Substitutions in a nanobody against a DUF6894 domain-containing protein

The target is a DUF6894 domain-containing protein from Georhizobium profundi.

Target sequence: MSIPMPRYFFDVIDAAGVHRDQEGQLFPTAQAADDEALIALLDIAREDMPKRRGGSLRIDVRNDQDNSIARKFLEVHQDVIEG

Starting nanobody, numbered sequentially along the chain: QVQLVESGGGLVQAGDSLRLSCAASGRTVTSQIDGWFRQALGKEREFVAVIFSAGDTTYYTDSVKGRFTISRDNAKNTVYLQMNSLKPEDTAVYYCARWSITSSSSGETSGPKYYWGQGTQVTVSS

Predicted complex (target, then binder):
Amino acid sequence: MSIPMPRYFFDVIDAAGVHRDQEGQLFPTAQAADDEALIALLDIAREDMPKRRGGSLRIDVRNDQDNSIARKFLEVHQDVIEG
Amino acid sequence: QVQLVESGGGLVQAGDSLRLSCAASGRTVTSQIDGWFRQALGKEREFVAVIFSAGDTTYYTDSVKGRFTISRDNAKNTVYLQMNSLKPEDTAVYYCARWSITSSSSGETSGPKYYWGQGTQVTVSS
């Protein structure tokens, strides 16, 4: 009997609000889903935060029972330093 | 906006090999997951293989382990499925899929994006 791949959901929370994942994606383990969430967080931050000169970004990983199993959070602040 | 186009399907005999290709167009990001799914006549679409962002780690459904290999060439924006030792049970339409999480600043809403190809038929005769 094969081992089924569980489904995980990735909600993105940024300055525009909460963007809930309604489709989800199969992962062999929660750790695999957690690893992908971190990579995605860093990719989004690299693209977005230079344009906004900082900000906050969170990805919540949920399992198929709608339980949050991991959260990845990044916050970048910019202080103006006068010379 | 990603478009996926599969190719390489066909009619073969049991024991043969085929290599499927999935050419992607549009935006590429580091955090992308590519996979292959298949749907046999009268059955639900099922997972076949996936390649993740982290370390290009791969996973396969049990029935294809040791026979199928997923790979990708990021320079060509193409994903492959090498199918060896094909069996009649492998007969299906094969779909490639891409999943990524994108930001709102890309001109799209933030969040996960799921893209599917149109499929390519693989038929394995005994």

All structures here are computer models, and every effect on binding is predicted from them rather than measured.

The likely effect of S106A, in CDR3, is that binding gets neither stronger nor weaker. Neither serine nor alanine makes steady contact with the target here, so the lost hydroxyl has no apparent job at the interface. The starting nanobody remains the best design so far.

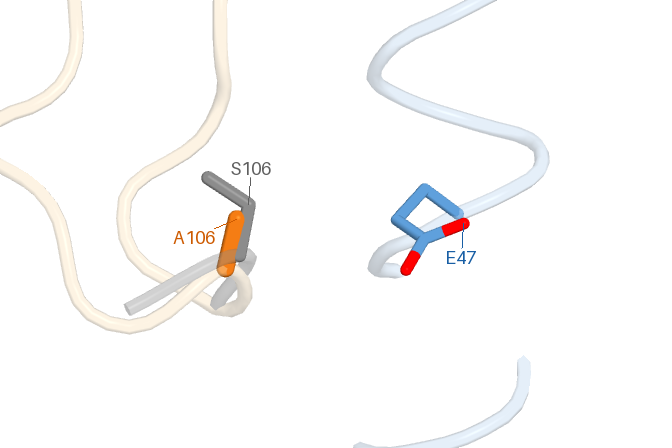
S106A near target Glu47, with the old side chain in gray, the new one in orange and the target in blue. These views use one predicted model apiece and draw its polar contacts as dashes; only those that persist from model to model count as bonds in the text.

Following P112L, in CDR3, the complex is predicted to be less stable. The binder's proline rests against target Asp21, whereas leucine reaches target Phe10 and Ala40. These sound like suitable partners for a hydrophobic side chain, but proline also restrains the backbone, and losing that restraint may cost more than the new packing returns. Proline stays.

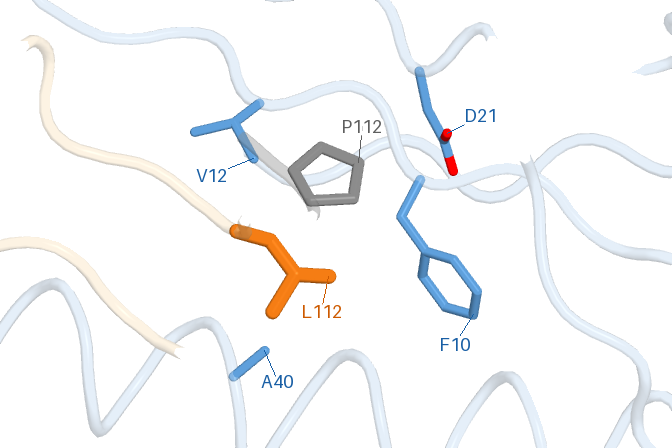
P112L with target Phe10, Val12, Asp21 and Ala40.

Y114F, also in CDR3, renders the modelled binder neither more nor less potent. Tyrosine hydrogen-bonds to target Asp21 and the Gly24 backbone, and lies against Glu23 and Gly24. Phenylalanine, lacking the hydroxyl, trades these contacts for packing on target Gln25. The tyrosine's hydrogen bonds therefore seem dispensable, perhaps because water satisfies those groups equally well. The substitution is not kept.

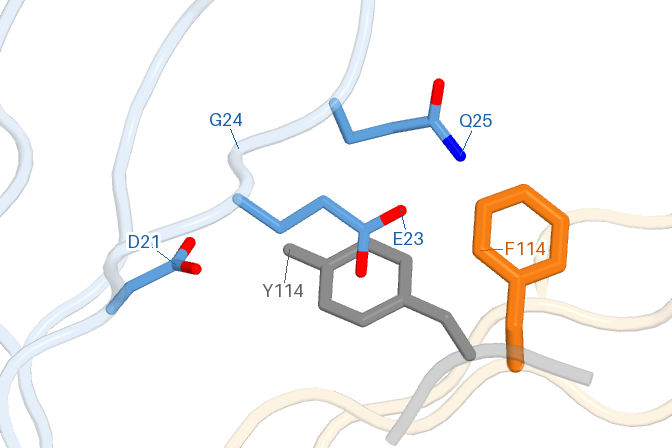
Y114F with target Asp21, Glu23, Gly24 and Gln25.

For T30N, in CDR1, the prediction is no change from the best design so far. Asparagine preserves threonine's backbone hydrogen bond to target Asp43 and adds a side-chain bond and packing on the same residue, while binder Ser103 loses touch with target Ile44. The extra polar contact brings no net benefit, so threonine stays.

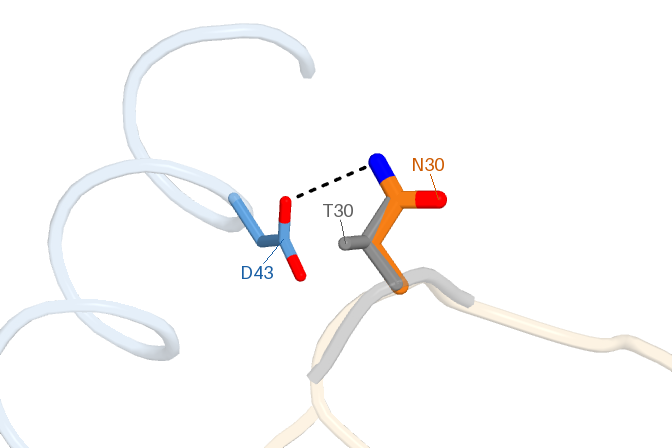
T30N with target Asp43.

The likely effect of I33Y, in CDR1, is that binding holds steady. Isoleucine packs against target Phe27 and Glu36. The longer tyrosine keeps Phe27, reaches Gln25 and hydrogen-bonds to the Leu26 backbone. Its neighbors adjust: binder Gln32 gains contacts with target Ala40 and Asp43, but binder Arg27 loses its salt bridge to target Glu47. Gains and losses may cancel, and isoleucine is retained.

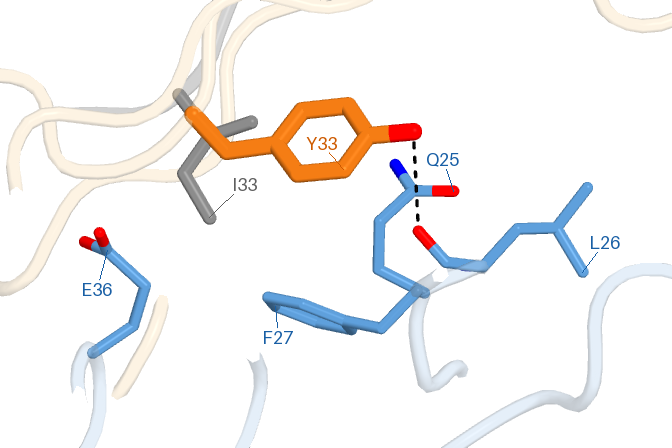
I33Y with target Gln25, Leu26, Phe27 and Glu36.

Following A54N, in CDR2, the complex is expected to be equally stable. The alanine's backbone hydrogen-bonds to target Glu36, while asparagine has no lasting contact with the target. That bond apparently contributes little, and the design stays as it is.

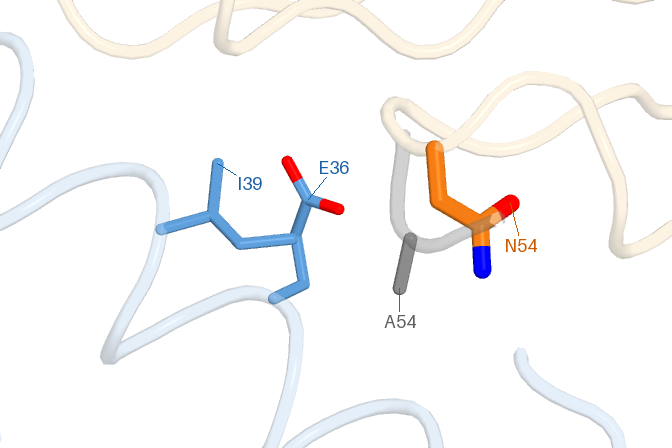
A54N with target Glu36 and Ile39.

S105D, in CDR3, leaves the binder's predicted potency about the same. Serine hydrogen-bonds to target Asp48 and touches Lys51. Aspartate forms a salt bridge with target Arg52 but also brings its negative charge close to Asp48. On a surface of mixed charge, attraction and repulsion plausibly offset each other. The variant is set aside.

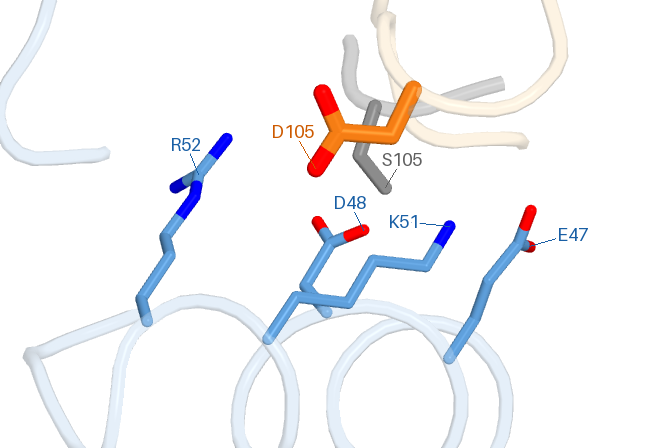
S105D with target Glu47, Asp48, Lys51 and Arg52.

With S110P, in CDR3, the model shows no change from the best design so far. Proline keeps serine's packing against target His19 but cannot supply its hydrogen bond to Asp14. Nearby, binder Pro112 gains contact with target Phe10, which may compensate. Serine is retained.

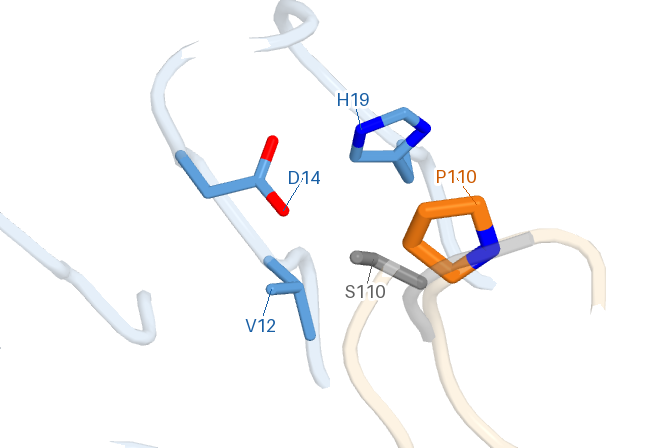
S110P with target Val12, Asp14 and His19.

The likely effect of Y114H, in CDR3, is that binding gets stronger. Histidine keeps tyrosine's packing on target Glu23 and its hydrogen bond to the Gly24 backbone, but gives up the bond to Asp21. Binder Pro112 gains contact with target Phe10, and binder Ala54 loses its bond to target Glu36. The contacts alone do not explain the gain. A smaller ring that still donates a hydrogen bond, as phenylalanine cannot, may fit this acidic loop better. Y114H is carried forward into the best design so far.

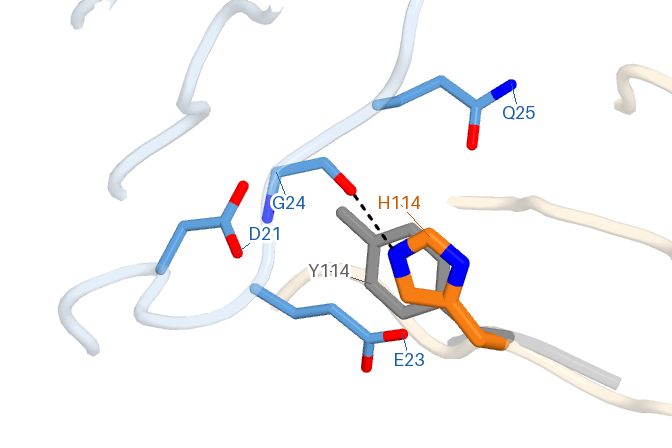
Y114H with target Asp21, Glu23, Gly24 and Gln25.

Following F52I, in CDR2, the modelled complex is less stable. Phenylalanine lies against target Phe27 and Pro28, both good partners for an aromatic ring. The shorter, branched isoleucine loses both and only grazes target Ala32. Hydrophobic character alone seems insufficient without the ring's reach and flat face, so phenylalanine stays.

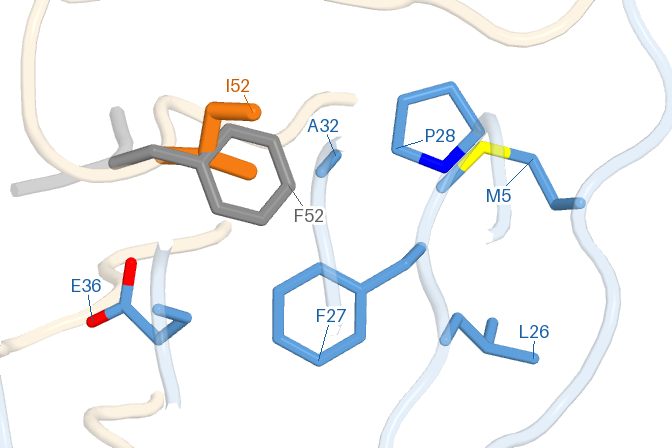
F52I with target Met5, Leu26, Phe27, Pro28, Ala32 and Glu36.

S105Y, in CDR3, is predicted to render the binder more potent. In the best design so far, this serine only hydrogen-bonds to target Asp48. Tyrosine packs against target Asp14 and Ala15 in a loop, Asp48, Met49 and Arg52 in a helix, and Gly55 and Ser56 in a strand. Its backbone hydrogen-bonds to Arg52, and its side chain to the Ser56 backbone. A large ring with a polar tip seems to fill a recess that serine and aspartate leave open, outweighing losses such as the salt bridge from binder Arg27 to target Glu47. S105Y joins Y114H in the best design so far.

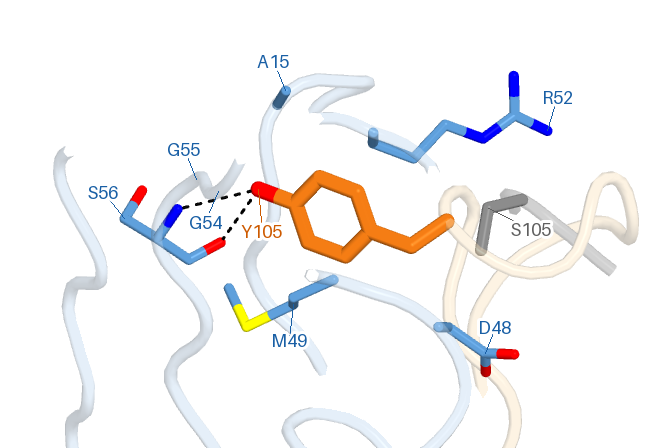
S105Y with target Ala15, Asp48, Met49, Arg52, Gly54, Gly55 and Ser56.

For W99M, in CDR3, the prediction is a regression from the best design so far. Tryptophan spans target Phe10, Gln25 and Phe27, whereas methionine reaches only Phe10. Binder His114 and Trp116 gain hydrogen bonds to the target, but binder Tyr105 loses some packing. A slim, flexible chain probably cannot cover this aromatic patch as the broad indole does. Tryptophan stays.

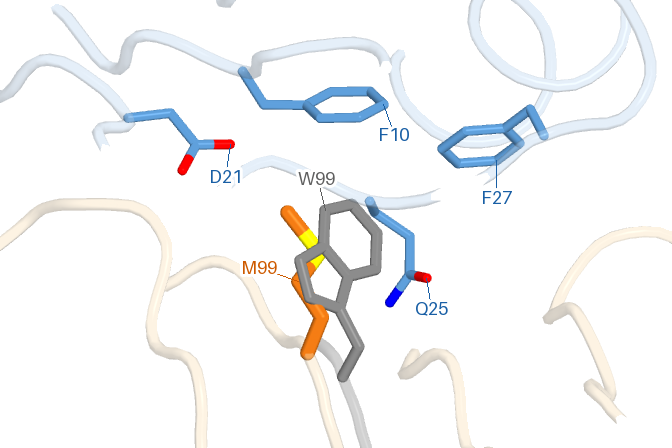
W99M with target Phe10, Asp21, Gln25 and Phe27.

The likely effect of S104D, in CDR3, is that binding gets weaker. In the best design so far, this serine hydrogen-bonds to target Asp14 through both backbone and side chain. Aspartate makes hardly any contact there, as expected when a hydrogen-bond donor gives way to a like charge. The adjacent binder Tyr105 also loses its packing on target Met49 and Ser56. The substitution is dropped.

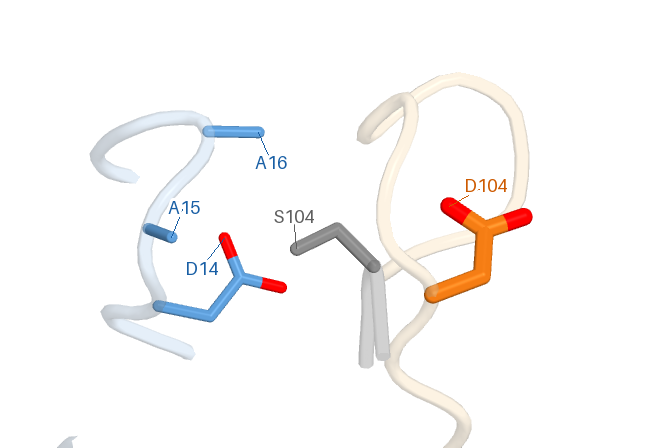
S104D with target Asp14, Ala15 and Ala16.

Following F52Y, in CDR2, the complex is computed to be just as stable. Tyrosine preserves phenylalanine's packing on target Phe27 and Pro28 and adds a hydrogen bond to the Leu26 backbone. Taken with the isoleucine variant, this suggests that the ring does the work and the hydroxyl is optional. Phenylalanine is retained.

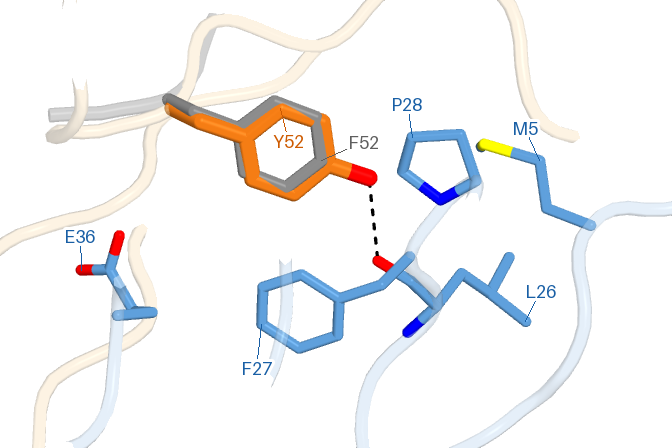
F52Y with target Met5, Leu26, Phe27, Pro28 and Glu36.

S110N, in CDR3, renders the binder less potent in the model. Serine now packs on target Val12 and makes a backbone hydrogen bond to His19. Asparagine instead bonds to target Asp14 and Asp48 and touches Ile44, while binder Ser104 and Tyr105 lose their contacts with Asp14. The new amide may be competing with its own neighbors, a problem that the proline tolerated earlier would not pose. Serine stays.

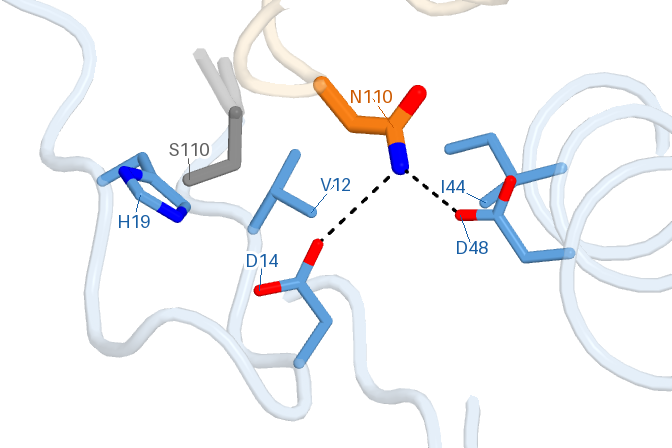
S110N with target Val12, Asp14, His19, Ile44 and Asp48.

For G111D, in CDR3, the prediction is a large regression from the best design so far. Glycine only brushes target Val12 and His19, and aspartate makes no steady contact, yet the whole binder shifts on the target. Binder Ile33, Phe47 and Trp99 lose their packing on target Phe27, Met5 and Phe10, respectively, and the new contacts elsewhere do not make up for it. The loop may need glycine's small size or backbone freedom, or may not tolerate a charge here. Glycine stays.

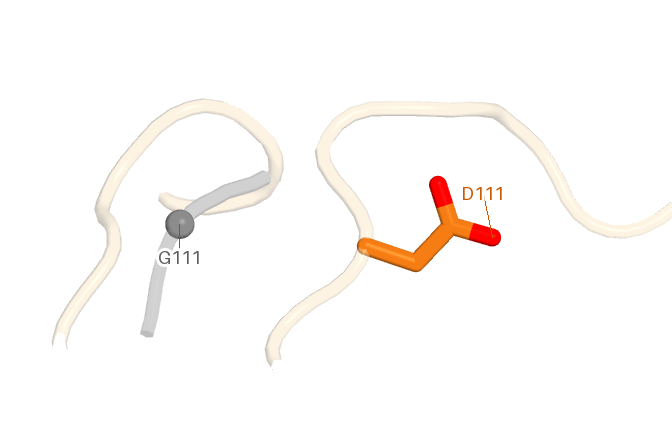
G111D, with the old binder laid onto the new pose and no target residue close enough to be drawn.

The likely effect of Y105N, in CDR3, is that binding weakens. Asparagine exchanges all of tyrosine's packing and hydrogen bonds across the target's loop, helix and strand for a hydrogen bond to target Glu47. Binder Ser104 also loses its backbone bond to target Asp14. Like serine and aspartate, asparagine appears too small to fill the site, so tyrosine is kept.

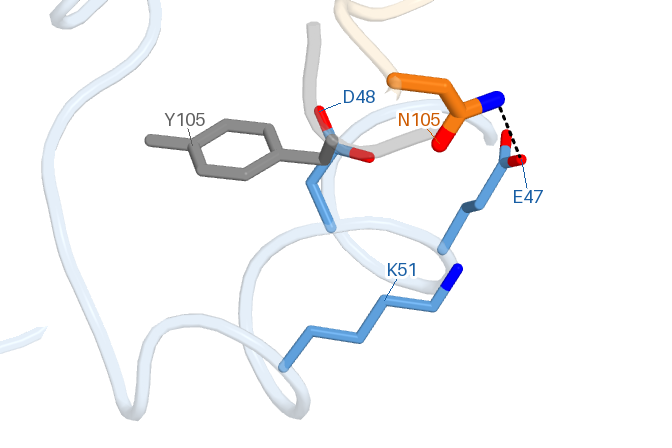
Y105N, with the old binder laid onto the new pose, beside target Glu47, Asp48 and Lys51.

Following S31K, in CDR1, the predicted stability of the complex is unchanged. Serine packs on target Ile39, Ala40 and Asp43. Lysine keeps Ile39 and Asp43 and makes a backbone hydrogen bond to Asp43, but its charged tip forms no salt bridge. Placing a positive charge near an acid is apparently not enough, and serine is retained.

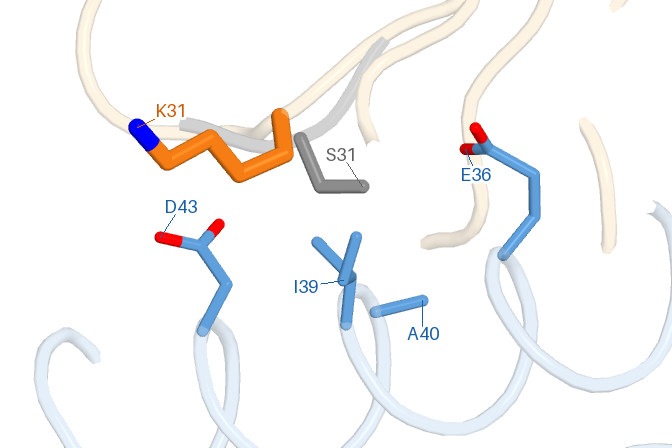
S31K with target Glu36, Ile39, Ala40 and Asp43.

The best design overall is S105Y+Y114H. It is predicted to bind far better than the starting nanobody, with moderate confidence in the modelled interface.

Final sequence: QVQLVESGGGLVQAGDSLRLSCAASGRTVTSQIDGWFRQALGKEREFVAVIFSAGDTTYYTDSVKGRFTISRDNAKNTVYLQMNSLKPEDTAVYYCARWSITSSYSGETSGPKHYWGQGTQVTVSS

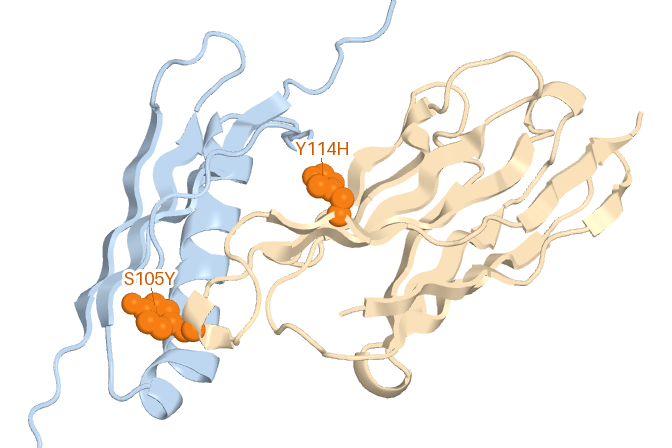
The final complex, with the target in pale blue, the binder in pale orange and the substituted side chains as orange spheres.

Against this target, the predictions favor aromatic side chains at three binder positions: tryptophan at 99 across target Phe10 and Phe27, phenylalanine or tyrosine at 52 against target Phe27 and Pro28, and tyrosine at 105 between target Asp14, Met49, Arg52 and Ser56. At binder position 114, beside target Glu23 and Gly24, they prefer histidine to the larger rings tried.

They also favor preserving the small residues that appear to shape CDR3: binder Ser104 as a hydrogen-bond donor to target Asp14, together with Ser110, Gly111 and Pro112. Binder positions 30, 31, 33, 54 and 106 accept the substitutions tried without predicted gain. The changes to avoid are shrinking the rings at binder positions 52, 99 and 105, placing aspartate at 104 or especially 111, putting leucine at 112, and adding a polar group at 110 that takes over its neighbors' partner.